User: Which surface of the regulatory protein RecX, from an unclassified Candidatus Omnitrophota, does this 63-residue minibinder cover?

Target: MSLDAARDEKIKARDTIFRLLKFRLRSEQEIRTKLKTKKFSDETVNSTVQYFKQLQLIDDRQFAKSWIAARLARPLGINRIRFELKTKGIAEDLIKEQLNAIDDTYSELETVLELGKRRFAKYKNIEPMKAKRRTFEYLSRRGFKTETISKAIRQL

Starting binder: MSEKMFQIQIVHLKEVGRQIKRRAGPGYEEKVRRKIREYAREHDFTPAQEKEVIDAVLADLMQ

Computed backbone of the complex, before any changes:
């Protein structure tokens, strides 16, 4: 590869990543996957990732922190958030660190009680045990812990 | 867009400008202006930001 061709490839890779960062934070894995999909060489992928990491424009700790905050607010359960972070390529140690750093005022039980009560009320024309079963399934799909869901359902 | 990212993009666009000048030779200025205007649209630069980038890149190329 000529010197000019190598410079062009580097510039194109950086342009690609600036475009992605316009919209939201990205994990390192997301950046690597995008560059590989665009067929950049392994050397270009690695150097481009290091360029953006050195500039602190990609940072998996910052990504995980922001991701967790946004998903708790929807709300989604911790099990689903953990799965999503794994899918984004966040290291297991970092996932544990960031989940343990959630504010002590956050209560999954209180969240599930409120959400479960609203969902259960939608089934008022169904036999109560069936309504509880459907509510349980809904909360489970959102990623809440089984123990937490069970506690909330017993209070309906 | 953050001010930090904008300043990093200026540095990047100076490198883009140098590559355009290297390949085009005389007459590079209009090609550089066109590239920066395209980039500015893609990244939602304000008119003031676009002018700042063009001025900075062309000044760099004239040294």
């Amino acid at each position: 590869m000529s010197l000019d061709a190598a410079r062009d490839e580097k510039i194109k890779a950086r342009d690609t990543i600036f475009r992605l960062l316009k919209f939201r934070l990205r994990s390192e894995q997301e950046i690597r996957t995008k560059l590989k999909t665009k067929k950049f060489s392994d050397e270009t992928v690695n150097s481009t990732v290091q360029y953006f990491k050195q500039l602190q424009l990609i940072d998996d700790r910052q990504f995980a922190k922001s991701w967790i905050a946004a998903r708790l607010a929807r709300p989604l359960g911790i099990n689903r958030i953990r799965f999503e972070l794994k899918t984004k390529g966040i290291a297991e140690d970092l996932i544990k660190e960031q989940l343990n750093a959630i504010d002590d005022t956050y209560s999954e039980l209180e969240t599930v009680l409120e959400l479960g009560k609203r969902r259960f009320a939608k089934y008022k024309n169904i036999e109560p045990m069936k309504a509880k079963r459907r509510t349980f399934e809904y909360l489970s799909r959102r990623g809440f812990k089984t123990e937490t869901i069970s506690k909330a359902i017993r209070q309906l | 867009m953050s001010e930090k990212m904008f300043q990093i993009q200026i540095v990047h666009l100076k490198e883009v400008g140098r590559q355009i000048k290297r390949r085009a030779g005389p007459g590079y200025e209009e090609k550089v202006r066109r590239k920066i205007r395209e980039y500015a649209r893609e990244h939602d630069f304000t008119p003031a930001q676009e002018k700042e980038v063009i001025d900075a890149v062309l000044a760099d190329l004239m040294q």

Model: It covers a mostly helical face, where target Ile11, Phe18, Leu21, Leu55 and Leu57 offer hydrophobic surface among charged residues such as Asp8, Arg14, Asp15, Arg19 and Lys22. The binder lays its first helix along this face, with support from its second helix and the following loop. All structures and outcomes here are computed predictions, and none is a measurement.

User: The start is our working design. What does Q19R+D55E do?

Model: Predicted affinity decreases. Binder Gln19, on the first helix, hydrogen-bonds to target Asp8 and the Asp4 backbone while resting against Arg7 and Ile11. Arginine keeps Ile11 and forms a salt bridge with Asp8, but gives up the rest, which may be a poor trade. Binder position 55, on the third helix, has no lasting target contact either way.

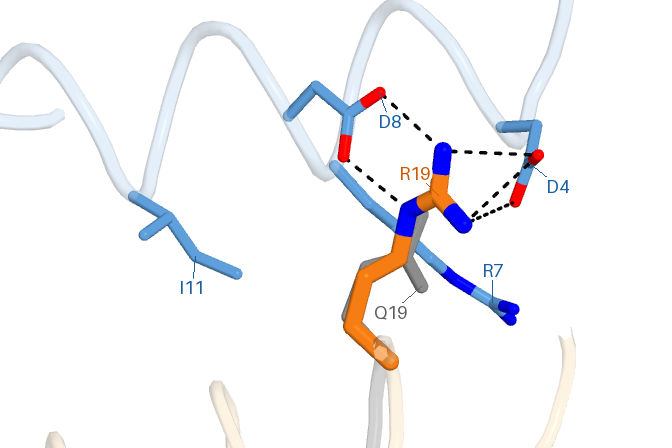
Q19R near target Asp4, Arg7, Asp8 and Ile11, with the old side chain gray, the new one orange and target residues blue. Only one of the repeated predictions is pictured each time, with dashes for its possible hydrogen bonds; the description keeps to bonds found in a majority of the models.

User: What about H12R+Q19R?

Model: This is a far poorer predicted binder, with no reliable placement on the target. Binder His12, on the first helix, ordinarily nestles among target Ile11, Arg14 and Phe18 and hydrogen-bonds to Asp15. A long, positive arginine may fit badly beside target Arg14, although binder Gln19 is lost too.

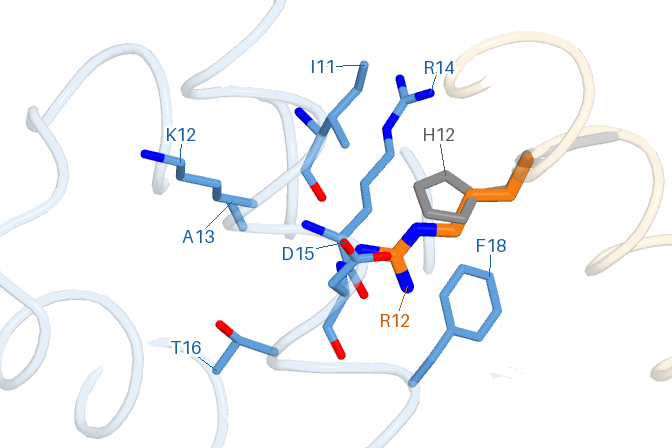
H12R overlaid on the earlier pose, near target Ile11, Arg14, Asp15 and Phe18.

User: And M5E+Q19R?

Model: Computed binding goes down sharply, and no convincing complex emerges. Binder Met5, early in the first helix, lies against target Leu21 in the working design. Putting a charge on that hydrophobic spot plausibly adds to any cost of replacing binder Gln19.

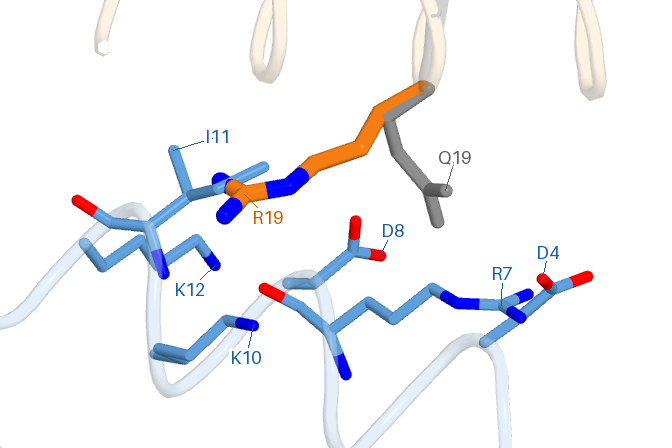
Q19R overlaid on the earlier pose, near target Asp4, Arg7, Asp8 and Ile11.

User: How does Q9H+E29K fare?

Model: Predicted affinity increases, and this becomes the working design. Binder His9 touches target Phe18 as glutamine does, and its ring may suit an aromatic neighbour better. Binder position 29, on the second helix, makes no stable contact. Elsewhere, binder Lys35 gains a salt bridge to target Asp15, while binder Lys4 loses a hydrogen bond to the target Leu55 backbone. Neither edit can be credited alone.

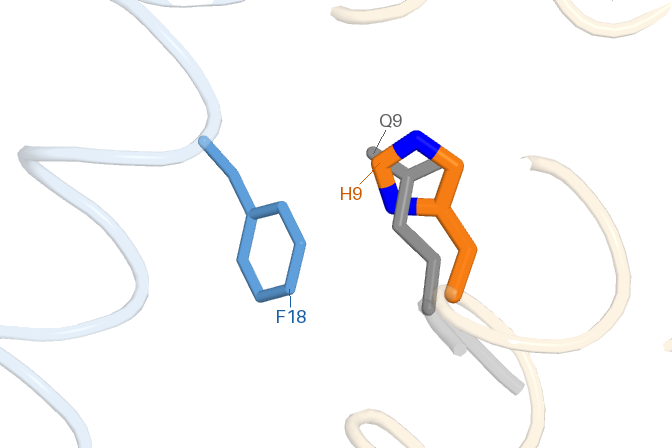
Q9H beside target Phe18.

User: What happens with Q19R+R23Q?

Model: Computed binding goes down a long way. Binder Arg19 pairs with target Asp15, abandoning glutamine's hydrogen bonds to Asp4 and Asp8, and binder Lys35 loses its bridge. Replacing binder Arg23 also removes a salt bridge to target Asp8. Together the edits appear to unfasten this end of the first helix.

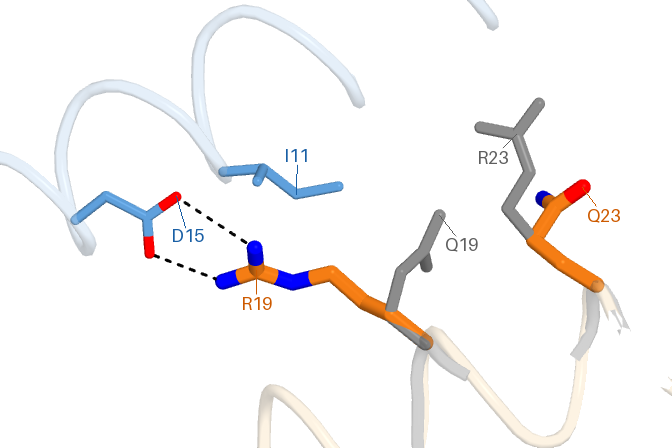
Q19R+R23Q near target Ile11 and Asp15, with the old binder overlaid on the new pose.

User: What does R22E+K35P give?

Model: A much poorer predicted binder, whose position on the target is uncertain. Binder Arg22 sits near target Arg7, so glutamate could in principle relieve repulsion. However, proline removes the binder lysine that pairs with target Asp15 and may disrupt the second helix, masking any benefit.

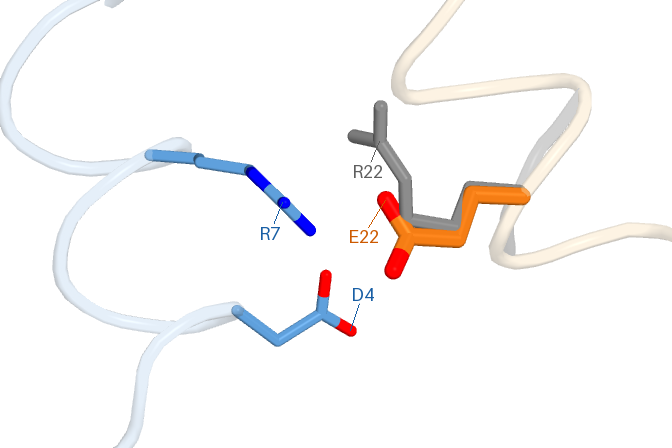
R22E overlaid on the earlier pose, near target Asp4 and Arg7.

User: How does the round with M5I+Y39Q go?

Model: Predicted affinity decreases greatly. Binder Met5 now reaches target Phe18 and Leu57, whereas the branched isoleucine reaches only Phe18. On the binder's second helix, Tyr39 grazes target Asp15 and Phe18, and glutamine grazes only Asp15. Thinner hydrophobic cover may be responsible, though other contacts also come and go.

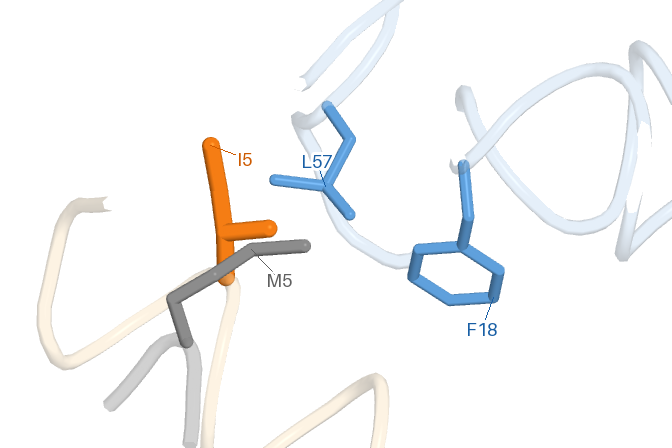
M5I beside target Phe18 and Leu57.

User: What about I8L+E15D?

Model: Computed binding goes up, and both first-helix edits join the working design. Binder Leu8 keeps isoleucine's contacts with target Phe18, Leu55 and Leu57, and binder Asp15 keeps the salt bridge to target Arg14. Binder Lys4 regains its backbone hydrogen bond and His12 its contact with target Ile11, though binder Lys35 loses its bridge. With the edited residues' partners unchanged, a subtly better fit is only an inference.

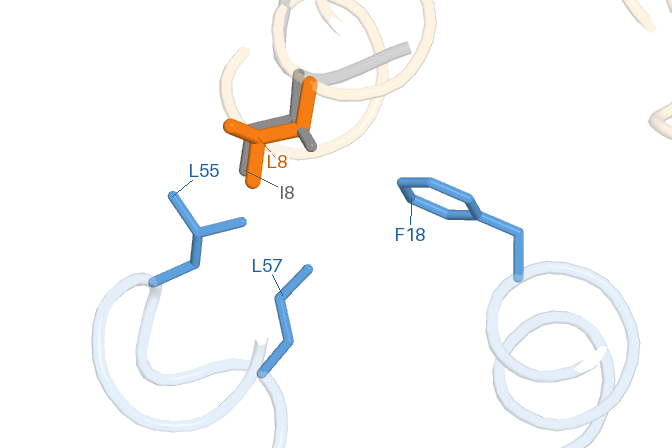
I8L among target Phe18, Leu55 and Leu57.

User: And H12Y+H43A?

Model: The variant is a far poorer predicted binder and cannot be placed with confidence. Tyrosine may be too large for the niche that binder His12 occupies beside target Asp15. Alanine meanwhile strips away the ring of binder His43, on the second helix, which leans on target Phe18 and Arg19.

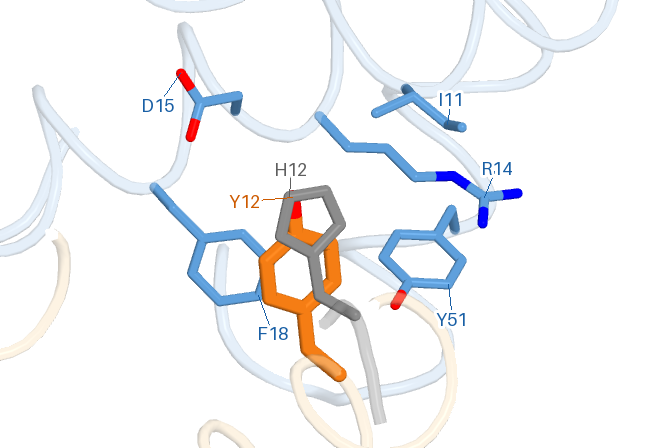
H12Y near target Ile11, Arg14, Asp15 and Phe18.

User: What comes of Y39F+D44E?

Model: Predicted affinity decreases steeply. Binder Asp44, in the loop, forms a salt bridge with target Lys22 that the longer glutamate fails to keep. Binder Phe39 lacks tyrosine's light touch on target Phe18, and binder Leu8 loses that ring too. Both edits are conservative, which suggests that exact geometry matters here.

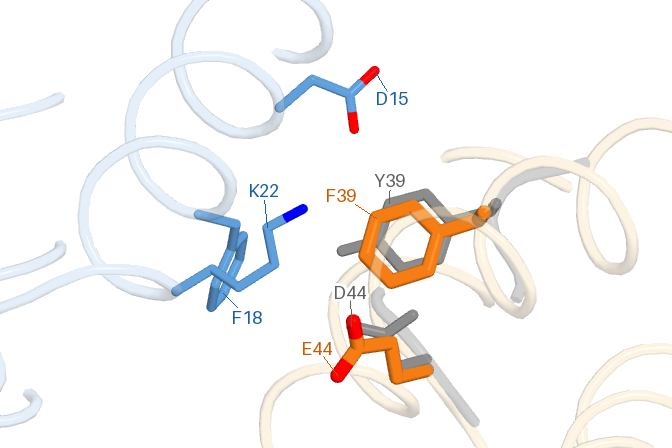
Y39F+D44E near target Asp15, Phe18 and Lys22.

User: How about M5Q+H12Y?

Model: Computed binding goes down heavily, leaving no trustworthy bound structure. Glutamine puts a polar group where binder Met5 covers target Phe18 and Leu57, and tyrosine again replaces the compact binder His12. Either change could account for the drop.

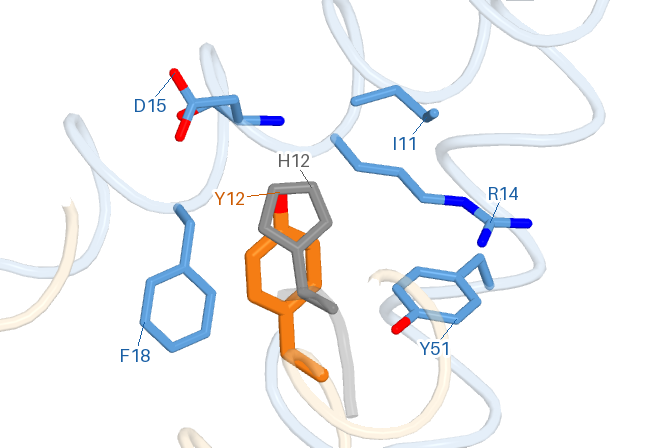
H12Y with target Ile11, Arg14, Asp15, Phe18 and Tyr51.

User: What does H12D+Q19N do?

Model: It makes a much poorer predicted binder, again without a dependable placement. Aspartate at binder position 12 would face the like-charged target Asp15 and offer no ring to Phe18. Asparagine may be too short to reproduce binder Gln19's hydrogen bonds to target Asp4.

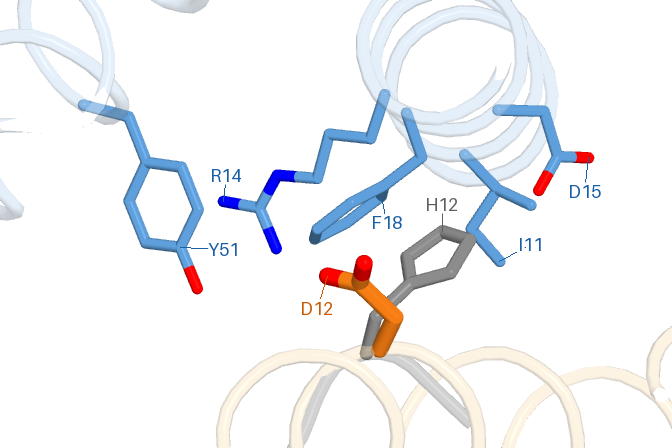
H12D overlaid on the earlier pose, near target Ile11, Arg14, Asp15 and Phe18.

User: And the round with R22F+Y39W?

Model: Predicted affinity decreases by a wide margin. Binder Phe22 trades an awkward positive neighbour, target Arg7, for contact with Asp4, and binder Trp39 meets target Asp15 and Phe18 more fully than tyrosine does. Binder Gln19 loses its hydrogen bond to the target Asp4 backbone, but the contacts hardly explain so large a fall.

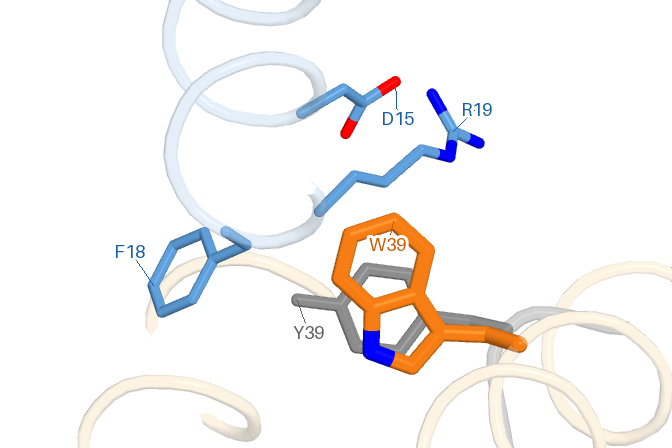
Y39W near target Asp15, Phe18 and Arg19.

User: Where does L8V+Q19R land?

Model: Computed binding goes down. Binder Val8 still touches target Phe18, Leu55 and Leu57. Binder Arg19 bridges to target Asp8 but forfeits glutamine's hydrogen bonds to Asp4, whose salt bridge passes from binder Arg23 to Arg22. That rearrangement may be the cost, though valine could contribute.

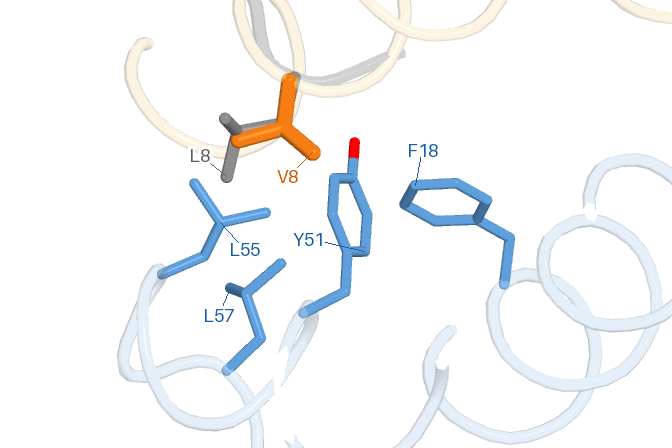
L8V among target Phe18, Tyr51, Leu55 and Leu57.

User: What happens with L8A+V11G?

Model: This is a better predicted binder, so it becomes the working design. Binder Ala8 keeps target Phe18 but lets go of Leu55 and Leu57, and binder position 11 only brushes target Tyr51 before and after. Binder Lys4 exchanges its bond to the target Leu55 backbone for contact with Gln56 and Leu57, and binder Met5 adds target Leu21. Smaller side chains may let the helix settle differently, but their effects cannot be separated.

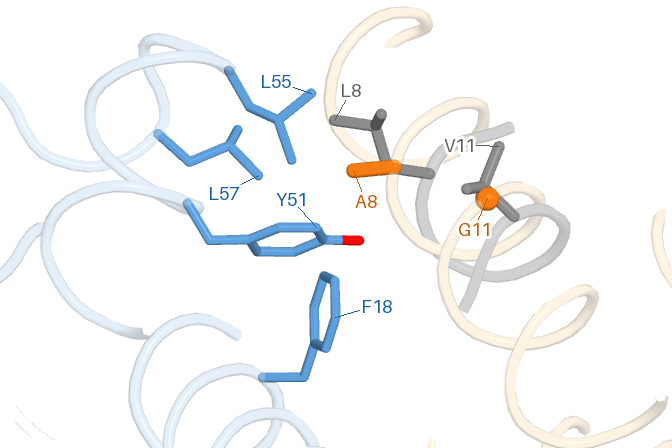
L8A+V11G near target Phe18, Tyr51, Leu55 and Leu57.

User: How does H12R+D44N compare?

Model: Predicted affinity decreases drastically, and no clear binding arrangement remains. Arginine again replaces binder His12 next to the positive target Arg14, while asparagine removes the charge that binder Asp44 offers target Lys22. Two separate attachment points are probably weakened at once.

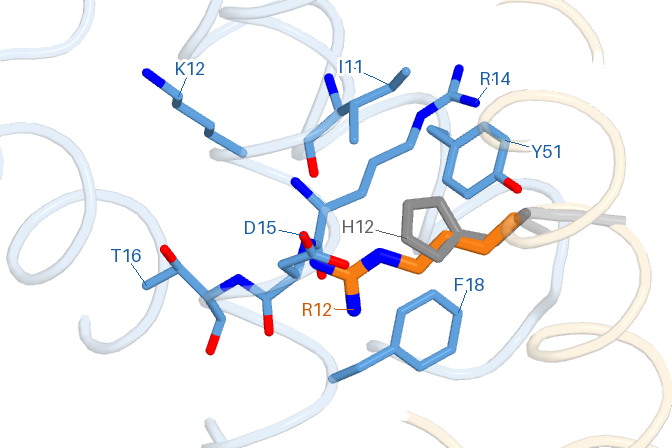
H12R overlaid on the earlier pose, with target Ile11, Arg14, Asp15 and Phe18.

User: What about V16H+Q19R?

Model: Computed binding stays about level, and the working design is kept. Binder His16, on the first helix, retains valine's contact with target Ile11 and adds a hydrogen bond to target Asp15. Binder Arg19 swaps glutamine's hydrogen bonds for a salt bridge to target Asp8. The histidine's new bond may offset a cost of the arginine.

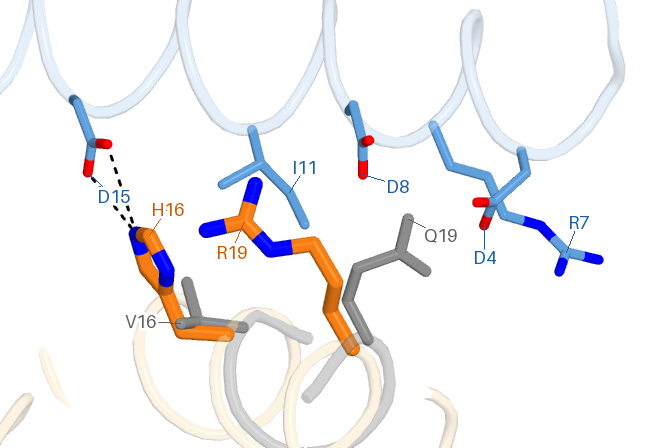
V16H+Q19R near target Asp4, Arg7, Asp8, Ile11 and Asp15.

User: And K4R+L13M?

Model: Predicted affinity is essentially unchanged, so neither edit is carried forward. Binder Arg4 lies against target Gln56 and Leu57 as lysine does, hydrogen-bonding to the Gln56 side chain instead of its backbone. Binder position 13 has no persistent target contact as leucine or methionine.

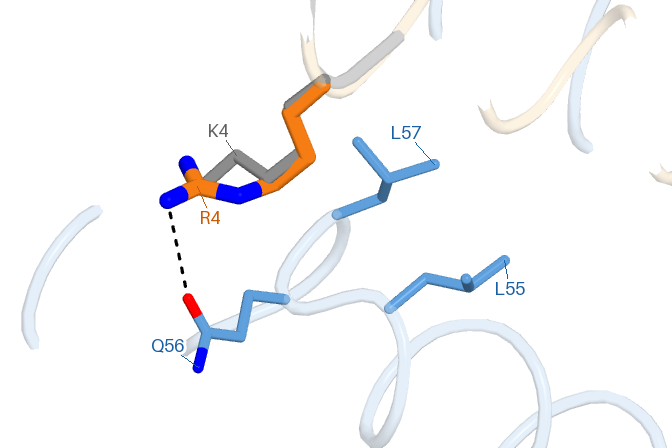
K4R beside target Leu55, Gln56 and Leu57.

User: Which design ranks highest, and what does this target want from a binder?

Model: The best carries Q9H+E29K, I8L+E15D and then L8A+V11G. It is a far better predicted binder than the start, with a confidently modelled interface.

Final binder: MSEKMFQAHIGHLKDVGRQIKRRAGPGYKEKVRRKIREYAREHDFTPAQEKEVIDAVLADLMQ

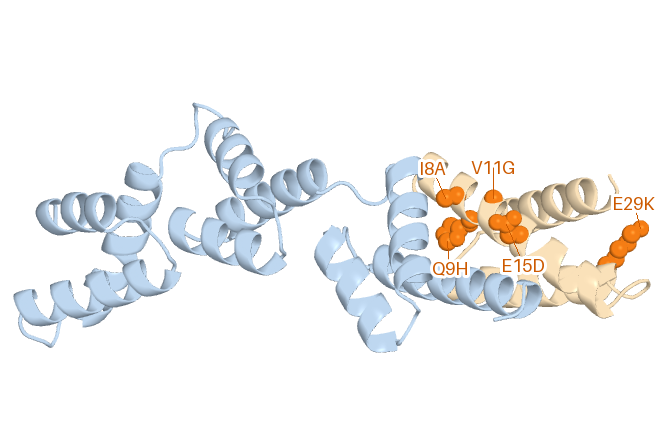
The final complex, with the target pale blue, the binder pale orange and side chains that differ from the start as orange spheres.

The predictions favor surrounding target Phe18 with a flexible hydrophobic residue and compact rings: binder Met5, His9, His12 and His43. Binder His12 also hydrogen-bonds to target Asp15, and every pair of edits replacing it fares far worse. Bulk seems unnecessary at binder positions 8 and 11, where alanine and glycine together are preferred, while valine at 16 covers target Ile11.

Around that centre, they favor polar side chains of matching length and charge: binder Gln19 and Arg23 for target Asp4 and Asp8, binder Asp15 for target Arg14, and binder Glu42 and Asp44 for target Arg19 and Lys22. Either lysine or arginine appears to serve at binder position 4.

On the binder, they disfavor charged or larger residues at 12, polar or branched ones at 5, proline in the second helix, and replacing Arg22, Arg23, Tyr39, His43 or Asp44. Arginine at 19 breaks even only alongside His16. Because every round pairs two edits, each of these single-position preferences remains an inference.